# Fitting a nanobody to an alanine acetyltransferase

An arginine on a loop of the target, the alanine acetyltransferase of Dictyobacter vulcani, marked this binding site, offering a positive charge beside a hydrophobic patch of strands and helices. All structures and binding outcomes described here were computed, and none was measured.

Target sequence: MNVIETDRLILRHLTTEDGAFLLALMNDPSWLQFIGDNGVRTLEDACTYIVSGPVAMYARVGFGLYLTALKEDHTPIGICGLIKRESLEDVDIGFAFLSQFWSPGYAYESASAVIAHGRQVLGLQRIVANHLTR

Starting nanobody: QVQLQESGGGLVQAGGSLRLSCAASGTIDSDYSTGWYRQAPGKERELVASIAKNGSTNYADSVKGRFTISRDNAKNTVYLQMNSLKPEDTAVYYCAVIDILGGLSSRRQDYWGQGTQVTVSS

Predicted complex (target, then binder):
């Protein structure tokens, strides 16, 4: 069910049922400004992103980007998780949140929990968090 | 390191067909898609079609039913079959290998070809 729980957040696997949320997130002004335009315009595009990205990574390595939701009402607010590239030894962390949820430290809370999960549950020795200015 | 070489562009009459090829050198991680983008004079570059390593495809609405993207893994090559071509399909077509996750990782890298001209005359 839930992969990670924090004080205020639940992190779980993405599925294609999250397509509408992903479509909204990837076209949020903050995503376009800081992540960039992935060309995702339709529900079908968003579902393809989920299958080809996060879901494929869960199958390959057992972890990936998770849907992040408020614990109190399960409202989806962003994504946060681990990224393993086949060509790179170390695991990255990545996250993006709808701009209306930036204020109360949700990104820090979710990223901290993801790092702890990676070390304690997944046995990862090093997680790279070099999010340099873009 | 990935290098991309496009071929198959040219001049064709409306209603005709062309097949574009994109040969890739180097290894492409499964978190990348290979696709075709196009840019007509005075317009923004736009996605035409893409294909992920797992076979998932994506098409722009303007080309659905007319264009087909496919992959030959043995040749490390992606093709775009363009049927029922229209003058508005006239553009420079670029092959690209794009990180599916986008800028979510600090280690993003995208690769672009030099482009091939497609001109559709009436």
């Amino acid at each position: 069910m839930n992969v990670i729980e924090t004080d205020r957040l639940i992190l779980r696997h993405l599925t294609t049922e999250d397509g509408a949320f992903l479509l909204a997130l990837m076209n949020d002004p903050s995503w376009l400004q800081f992540i960039g335009d992935n060309g995702v315009r339709t529900l079908e595009d968003a579902c393809t992103y989920i299958v080809s990205g996060p879901v494929a990574m869960y199958a390959r390595v057992g972890f990936g980007l998770y849907l992040t939701a408020l614990k109190e009402d399960h409202t989806p607010i962003g994504i946060c998780g681990l990224i393993k590239r086949e060509s790179l030894e170390d695991v990255d962390i990545g996250f993006a949140f709808l701009s209306q949820f930036w204020s109360p430290g949700y990104a820090y809370e979710s990223a901290s929990a993801v790092i702890a999960h990676g070390r304690q549950v997944l046995g990862l020795q090093r997680i790279v968090a070099n999010h340099l200015t873009r | 390191q990935v290098q991309l070489q496009e071929s198959g562009g040219g001049l064709v009459q409306a209603g005709g067909s062309l097949r574009l090829s994109c040969a890739a050198s180097g290894t492409i991680d499964s978190d990348y898609s290979t696709g075709w983008y196009r840019q007509a004079p005075g317009k923004e570059r736009e996605l035409v079609a893409s294909i992920a390593k797992n076979g998932s495809t994506n098409y722009a609405d303007s080309v659905k039913g007319r264009f087909t993207i496919s992959r030959d893994n043995a040749k490390n090559t992606v093709y775009l079959q363009m049927n029922s071509l229209k003058p508005e399909d006239t553009a420079v077509y670029y092959c690209a290998v794009i990180d599916i996750l986008g800028g979510l990782s600090s280690r993003r890298q995208d690769y672009w070809g030099q482009g091939t001209q497609v001109t559709v005359s009436s």

Numbering is sequential along each chain and follows no antibody scheme. The arginine, target R85, initially formed salt bridges with binder D31 in CDR1 and D99 in CDR3, the first and third binding loops. Binder L101 and L104 lay against the hydrophobic patch. Each mutant was made by editing the parent sequence, meaning the best binder so far.

## D31Y

D31Y probably impaired binding. In the parent sequence, this CDR1 aspartate paired with target R85. The mutant could not be placed reliably on the target, so its contacts were unknown, but losing the negative charge was a plausible cause. The edit was dropped.

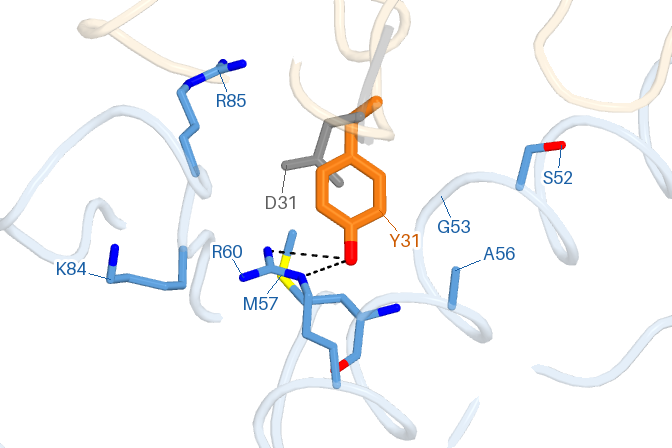
D31Y is shown near target M57, R60 and R85, with the old side chain gray, the new one orange and target residues blue. Only one of the repeated predictions is pictured each time, with dashes for its possible hydrogen bonds; the text follows the consensus of the predictions, so the two can differ.

## K53F and G103F

The mutant carrying K53F and G103F may well have bound far less tightly than the parent sequence, by prediction. Binder K53 in CDR2 had lacked a consistent partner, and G103 in CDR3 had only grazed target I35. No dependable binding geometry emerged, leaving the loss unexplained and neither phenylalanine individually to blame. Neither was kept.

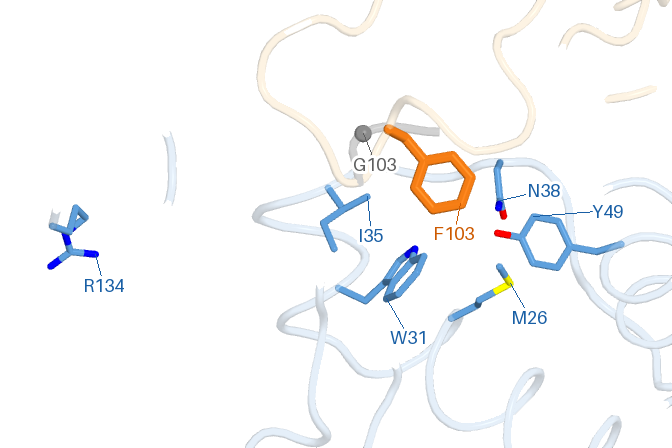
G103F is shown with target M26, W31, I35 and Y49.

## S33K and A52T

S33K and A52T left the binder's predicted hold on the target tighter. Binder position 33 in CDR1 made no lasting contact as either serine or lysine. In CDR2, the threonine just reached target S52, whereas alanine had had no regular partner. So small a change in contacts did not explain the gain. Both edits were carried forward.

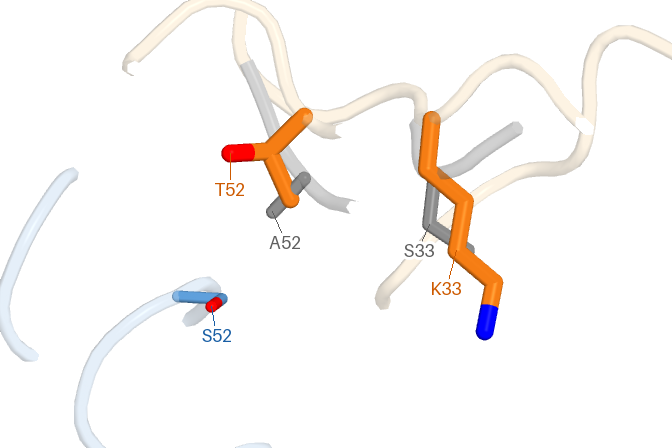
A52T and S33K are shown with target S52.

## D99M and I100L

With D99M and I100L, predicted binding deteriorated sharply. In the parent's CDR3, D99 had formed a salt bridge with target R85, and I100 had rested against target S52. The mutant's placement was uncertain. Methionine cannot replace an ion pair, which suggested one cause, although leucine's different branching might also have mattered. Both edits were discarded.

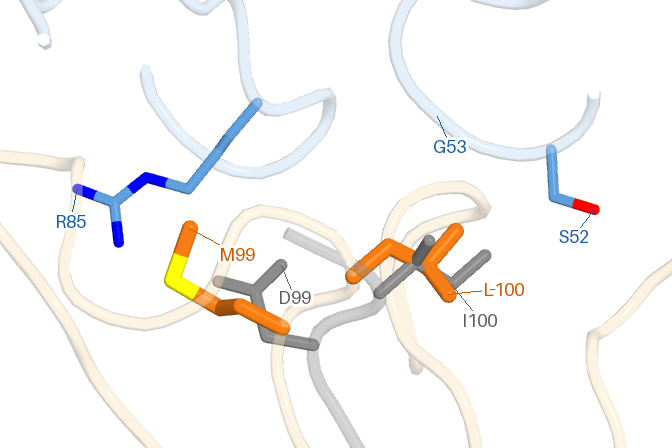
D99M and I100L are shown with target S52, G53 and R85.

## T52I and S106R

The computed affinity of the T52I and S106R mutant came out about even with the parent sequence. Binder I52 sat more fully against target S52. In CDR3, S106 had hydrogen-bonded to target D92; arginine formed a salt bridge there and lay along target L88, V128 and N130.

However, binder R106 also took up contacts with target L88 and the D90 backbone that its neighbour R107 lost, so the change may have amounted to an exchange. The parent sequence was retained.

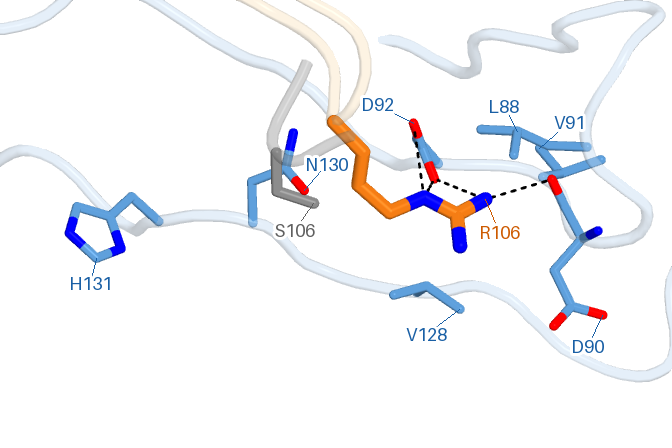
S106R is shown with target L88, D90, D92, V128 and N130.

## G103S and R108E

Together, G103S and R108E probably weakened binding in the model. Both CDR3 positions had brushed target I35. Serine now pressed against that residue and hydrogen-bonded to its backbone, while glutamate found no stable partner. In the binder's framework, K64 gained a salt bridge with target E44, but D61 came close to that same negative charge. These mixed changes offered no clear explanation, and the edits were dropped.

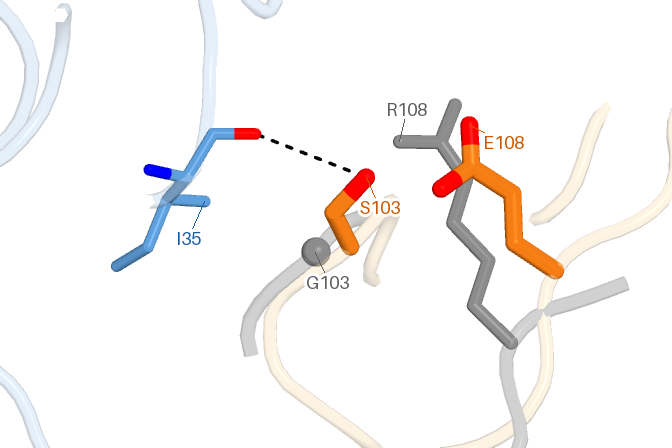
G103S and R108E are shown with target I35.

## S56Y and L101F

The S56Y and L101F mutant may well have bound more tightly than the parent sequence, according to the prediction. In CDR2, tyrosine reached target V51, where serine had made no steady contact. In CDR3, phenylalanine gave up a backbone hydrogen bond to target Y49, kept leucine's contacts with target G53 and I83, and added P54, M57 and L65. Either ring could have helped by covering more nonpolar surface. Both edits were kept.

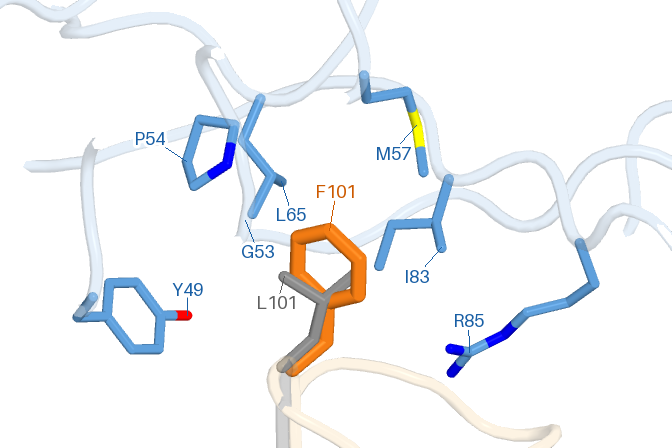
L101F is shown with target G53, P54, M57, L65 and I83.

## S30P and F101L

S30P and F101L left the modelled hold looser. Binder S30 had hydrogen-bonded to target E86 through both side chain and backbone. Proline, with neither a hydroxyl nor a backbone NH, simply leaned on target R60 and E86. Binder L101 recovered the backbone bond to target Y49 but lost P54 and M57. Either loss could have contributed, and the parent sequence stood.

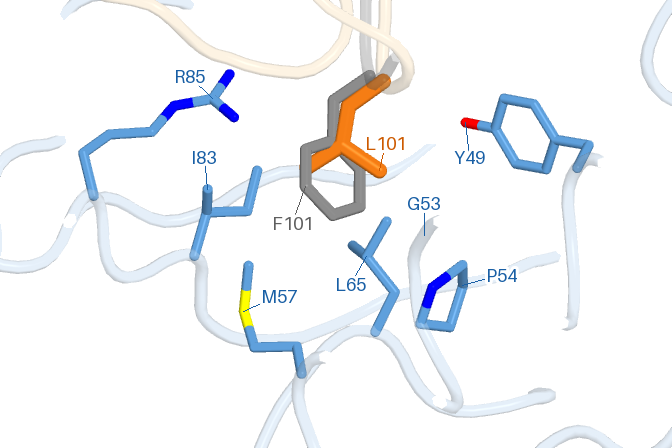
F101L is shown with target Y49, P54, M57, L65 and I83.

## T52F

With T52F, predicted binding improved over the parent sequence. Threonine had contacted target S52, whereas phenylalanine spanned both T48 and S52, a helical turn apart. Nearby, binder N54 gained a hydrogen bond to target S52 and binder Y56 reached target T48, although binder I100 slipped off target S52. This single edit appeared to seat CDR2 more fully along the helix, and it was carried forward.

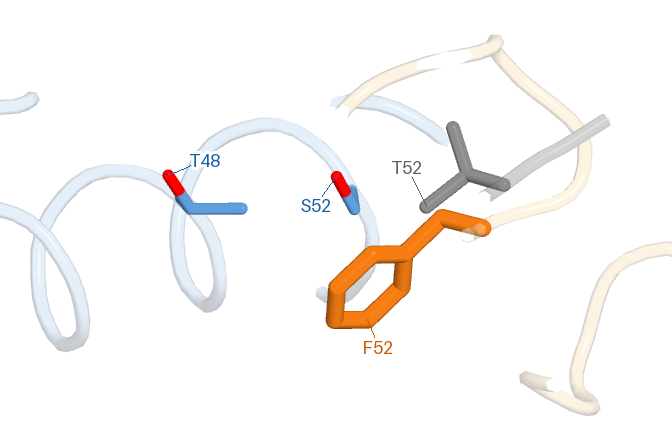
T52F is shown with target T48 and S52.

## F52Y and G103F

The predicted affinity of the F52Y and G103F mutant came out ahead of the parent sequence. Tyrosine preserved the ring's contacts with target T48 and S52. Binder F103 settled against target M26, I35 and Y49, a hydrophobic group that glycine had hardly reached, while binder L104 gave up target W31 and I35.

The new packing was a likely contributor, though the hydroxyl's effect was not separated from it. The earlier loss with G103F might therefore have reflected K53F or the different parent sequence. Both edits were adopted.

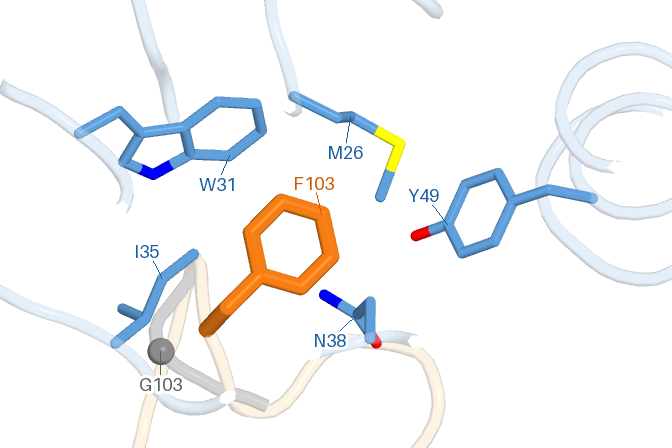
G103F is shown among target M26, W31, I35, N38 and Y49.

## K33D and F103W

K33D with F103W probably impaired binding, as modelled. Binder K33 had by now formed a hydrogen bond to the backbone of target N38, which aspartate lost. Tryptophan extended to further target residues, including L25, W31, F34 and I79, and hydrogen-bonded to Y49. Meanwhile, binder D31 lost contacts with target R85 and E86. The charge reversal or the bulkier ring might have been responsible, and neither was kept.

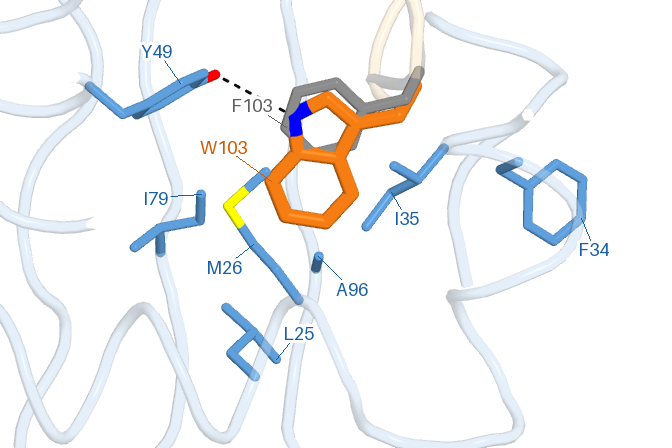
F103W is shown with target L25, M26, F34, I35, Y49 and I79.

## D31Y and S106Y

By prediction, the D31Y and S106Y mutant may well have bound less tightly than the parent sequence. Binder D31 had been forming a salt bridge with target R60 and a hydrogen bond to the E86 backbone. Tyrosine instead lay against target M57 and R60, hydrogen-bonding to the latter. Binder Y106 covered target N130 and H131, where serine had only skimmed N130.

Binder F101 and S105 also lost backbone hydrogen bonds to target R85. As with D31Y alone, the result suggested that a small acidic residue suited this arginine-rich spot. The edits were discarded.

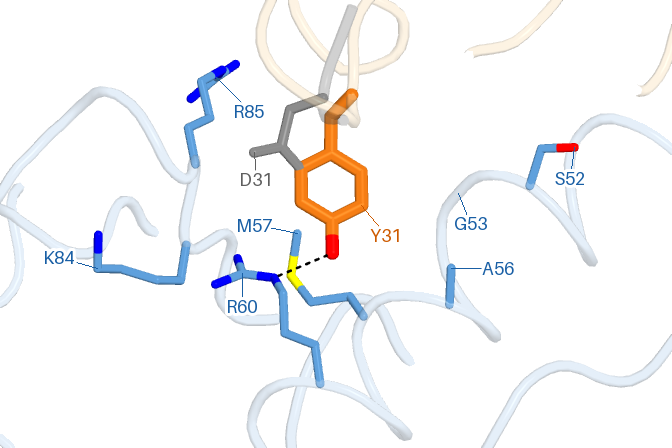
D31Y is shown with target M57, R60, K84 and R85.

## S30G and Y52L

S30G and Y52L left the expected hold far looser. In the parent sequence, S30 had hydrogen-bonded to target E86 and Y52 had lain across target T48 and S52. The mutant gave no trustworthy arrangement to inspect. Removing a hydroxyl from CDR1 and a ring from CDR2 might have unsettled both loops, and neither edit was retained.

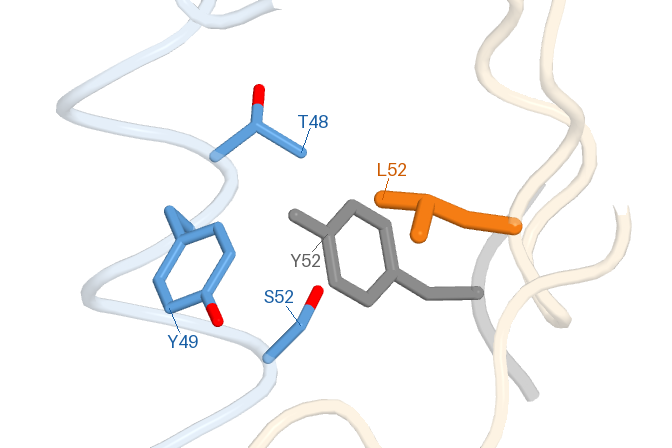
Y52L is shown with target T48, Y49 and S52.

## I100S and F101L

With I100S and F101L, computed binding deteriorated greatly. Binder I100 had packed against target Y49 and made a backbone hydrogen bond to it, but serine scarcely reached it. Binder L101 took up a backbone bond to Y49 while losing target P54, M57, L65 and R85. The salt bridge from binder D31 to target R60 also disappeared. Shrinking adjacent hydrophobic side chains plausibly undermined CDR3's seating, and both edits were dropped.

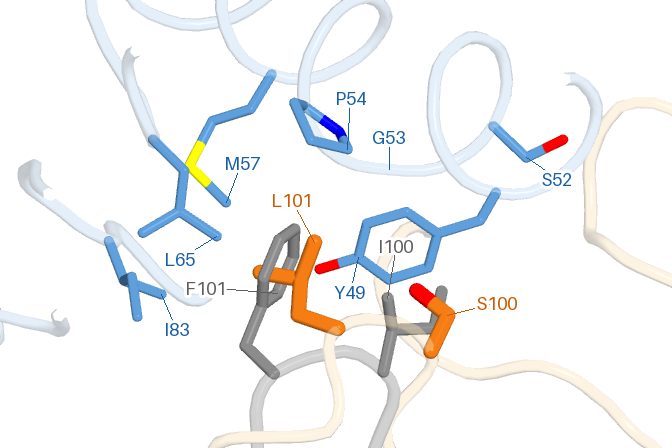
I100S and F101L are shown with target Y49, P54, M57, L65 and I83.

## F103V

The modelled affinity of the F103V mutant came out behind the parent sequence. Valine still touched target I35 but fell short of M26 and Y49. Binder L104 regained target W31, evidently without making up the difference. Because this edit stood alone, it supported the inference that position 103 needed reach as well as hydrophobicity. Phenylalanine stayed.

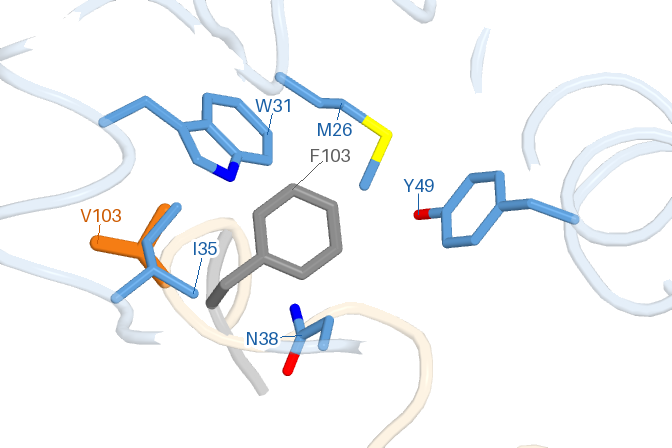
F103V is shown with target M26, W31, I35 and Y49.

## Y59F and F103D

Y59F with F103D probably reduced binding, as computed. Binder position 59 in CDR2 had no consistent target partner with either ring. Binder D103 touched target I35 and made a backbone-to-backbone hydrogen bond with it, but lost M26 and Y49. A short, charged side chain seemed poorly suited to this nonpolar patch, although an effect of Y59F could not be excluded. Neither edit was kept.

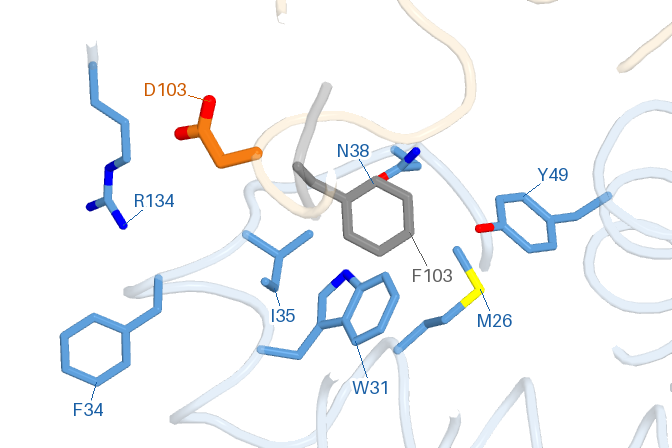
F103D is shown with target M26, W31, F34, I35 and Y49.

## Y56N and R108K

The Y56N and R108K mutant may well have bound less tightly than the parent sequence, in the prediction. Asparagine kept target T48 and hydrogen-bonded to S52 but lost V51. Binder R108 had lain along target R85 and L88, despite the like charge of R85, and hydrogen-bonded to target S87. Lysine maintained none of this. Loss of either the aromatic ring or the broad guanidinium group could have mattered, and both edits were dropped.

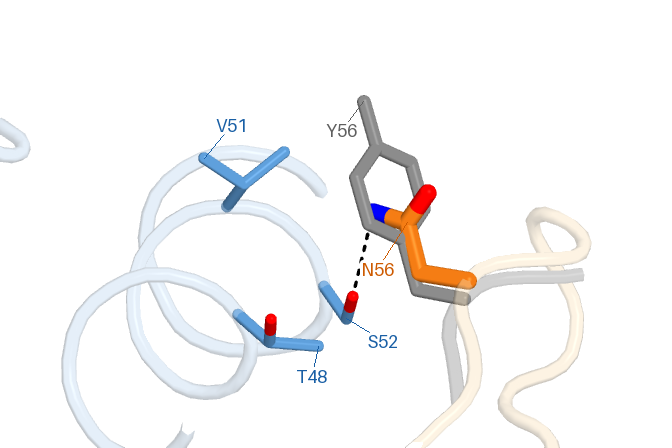
Y56N is shown with target T48, V51 and S52.

## The resulting design

The best design was the mutant made with F52Y and G103F. Relative to the start, it carried S33K, A52Y, S56Y, L101F and G103F, and it was predicted to bind far better, with a confidently modelled interface.

Final sequence: QVQLQESGGGLVQAGGSLRLSCAASGTIDSDYKTGWYRQAPGKERELVASIYKNGYTNYADSVKGRFTISRDNAKNTVYLQMNSLKPEDTAVYYCAVIDIFGFLSSRRQDYWGQGTQVTVSS

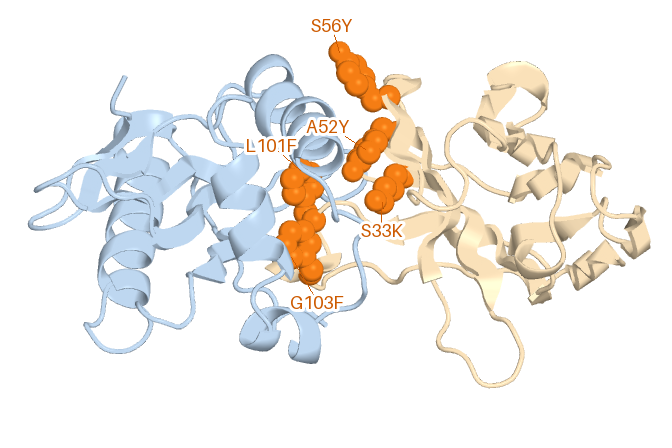
The whole final complex is shown with the target pale blue, the binder pale orange and the side chains that differ from the start as orange spheres.

## What this target wanted from a binder

The predictions favored a hydrophobic stretch in CDR3: I100 against target Y49, F101 between target P54, M57, L65 and I83, and F103 against target M26, I35 and Y49. Binder L104, never edited, completed the patch. In CDR2, they favored aromatic rings at positions 52 and 56, along the helix bearing target T48, V51 and S52. Single edits supported the rings at binder positions 52 and 103, while the evidence for 56, 100 and 101 came from paired edits.

Around this core, the favored designs kept binder D31 and D99 acidic beside target R60 and R85, and binder S30 available to hydrogen-bond with target E86. Binder K33, S105, R107 and R108 supplied further polar contacts, though their separate contributions were not established.

The predictions argued against tyrosine at binder position 31 and valine at 103. With less certainty about the individual edits, they also disfavored removing the charge at 99, shrinking 100 or 101, and replacing F103 with aspartate or tryptophan. Added contacts did not reliably improve predicted binding, and the favored rings were those that covered nonpolar surface while the binder kept its polar grip on the target's R85 loop.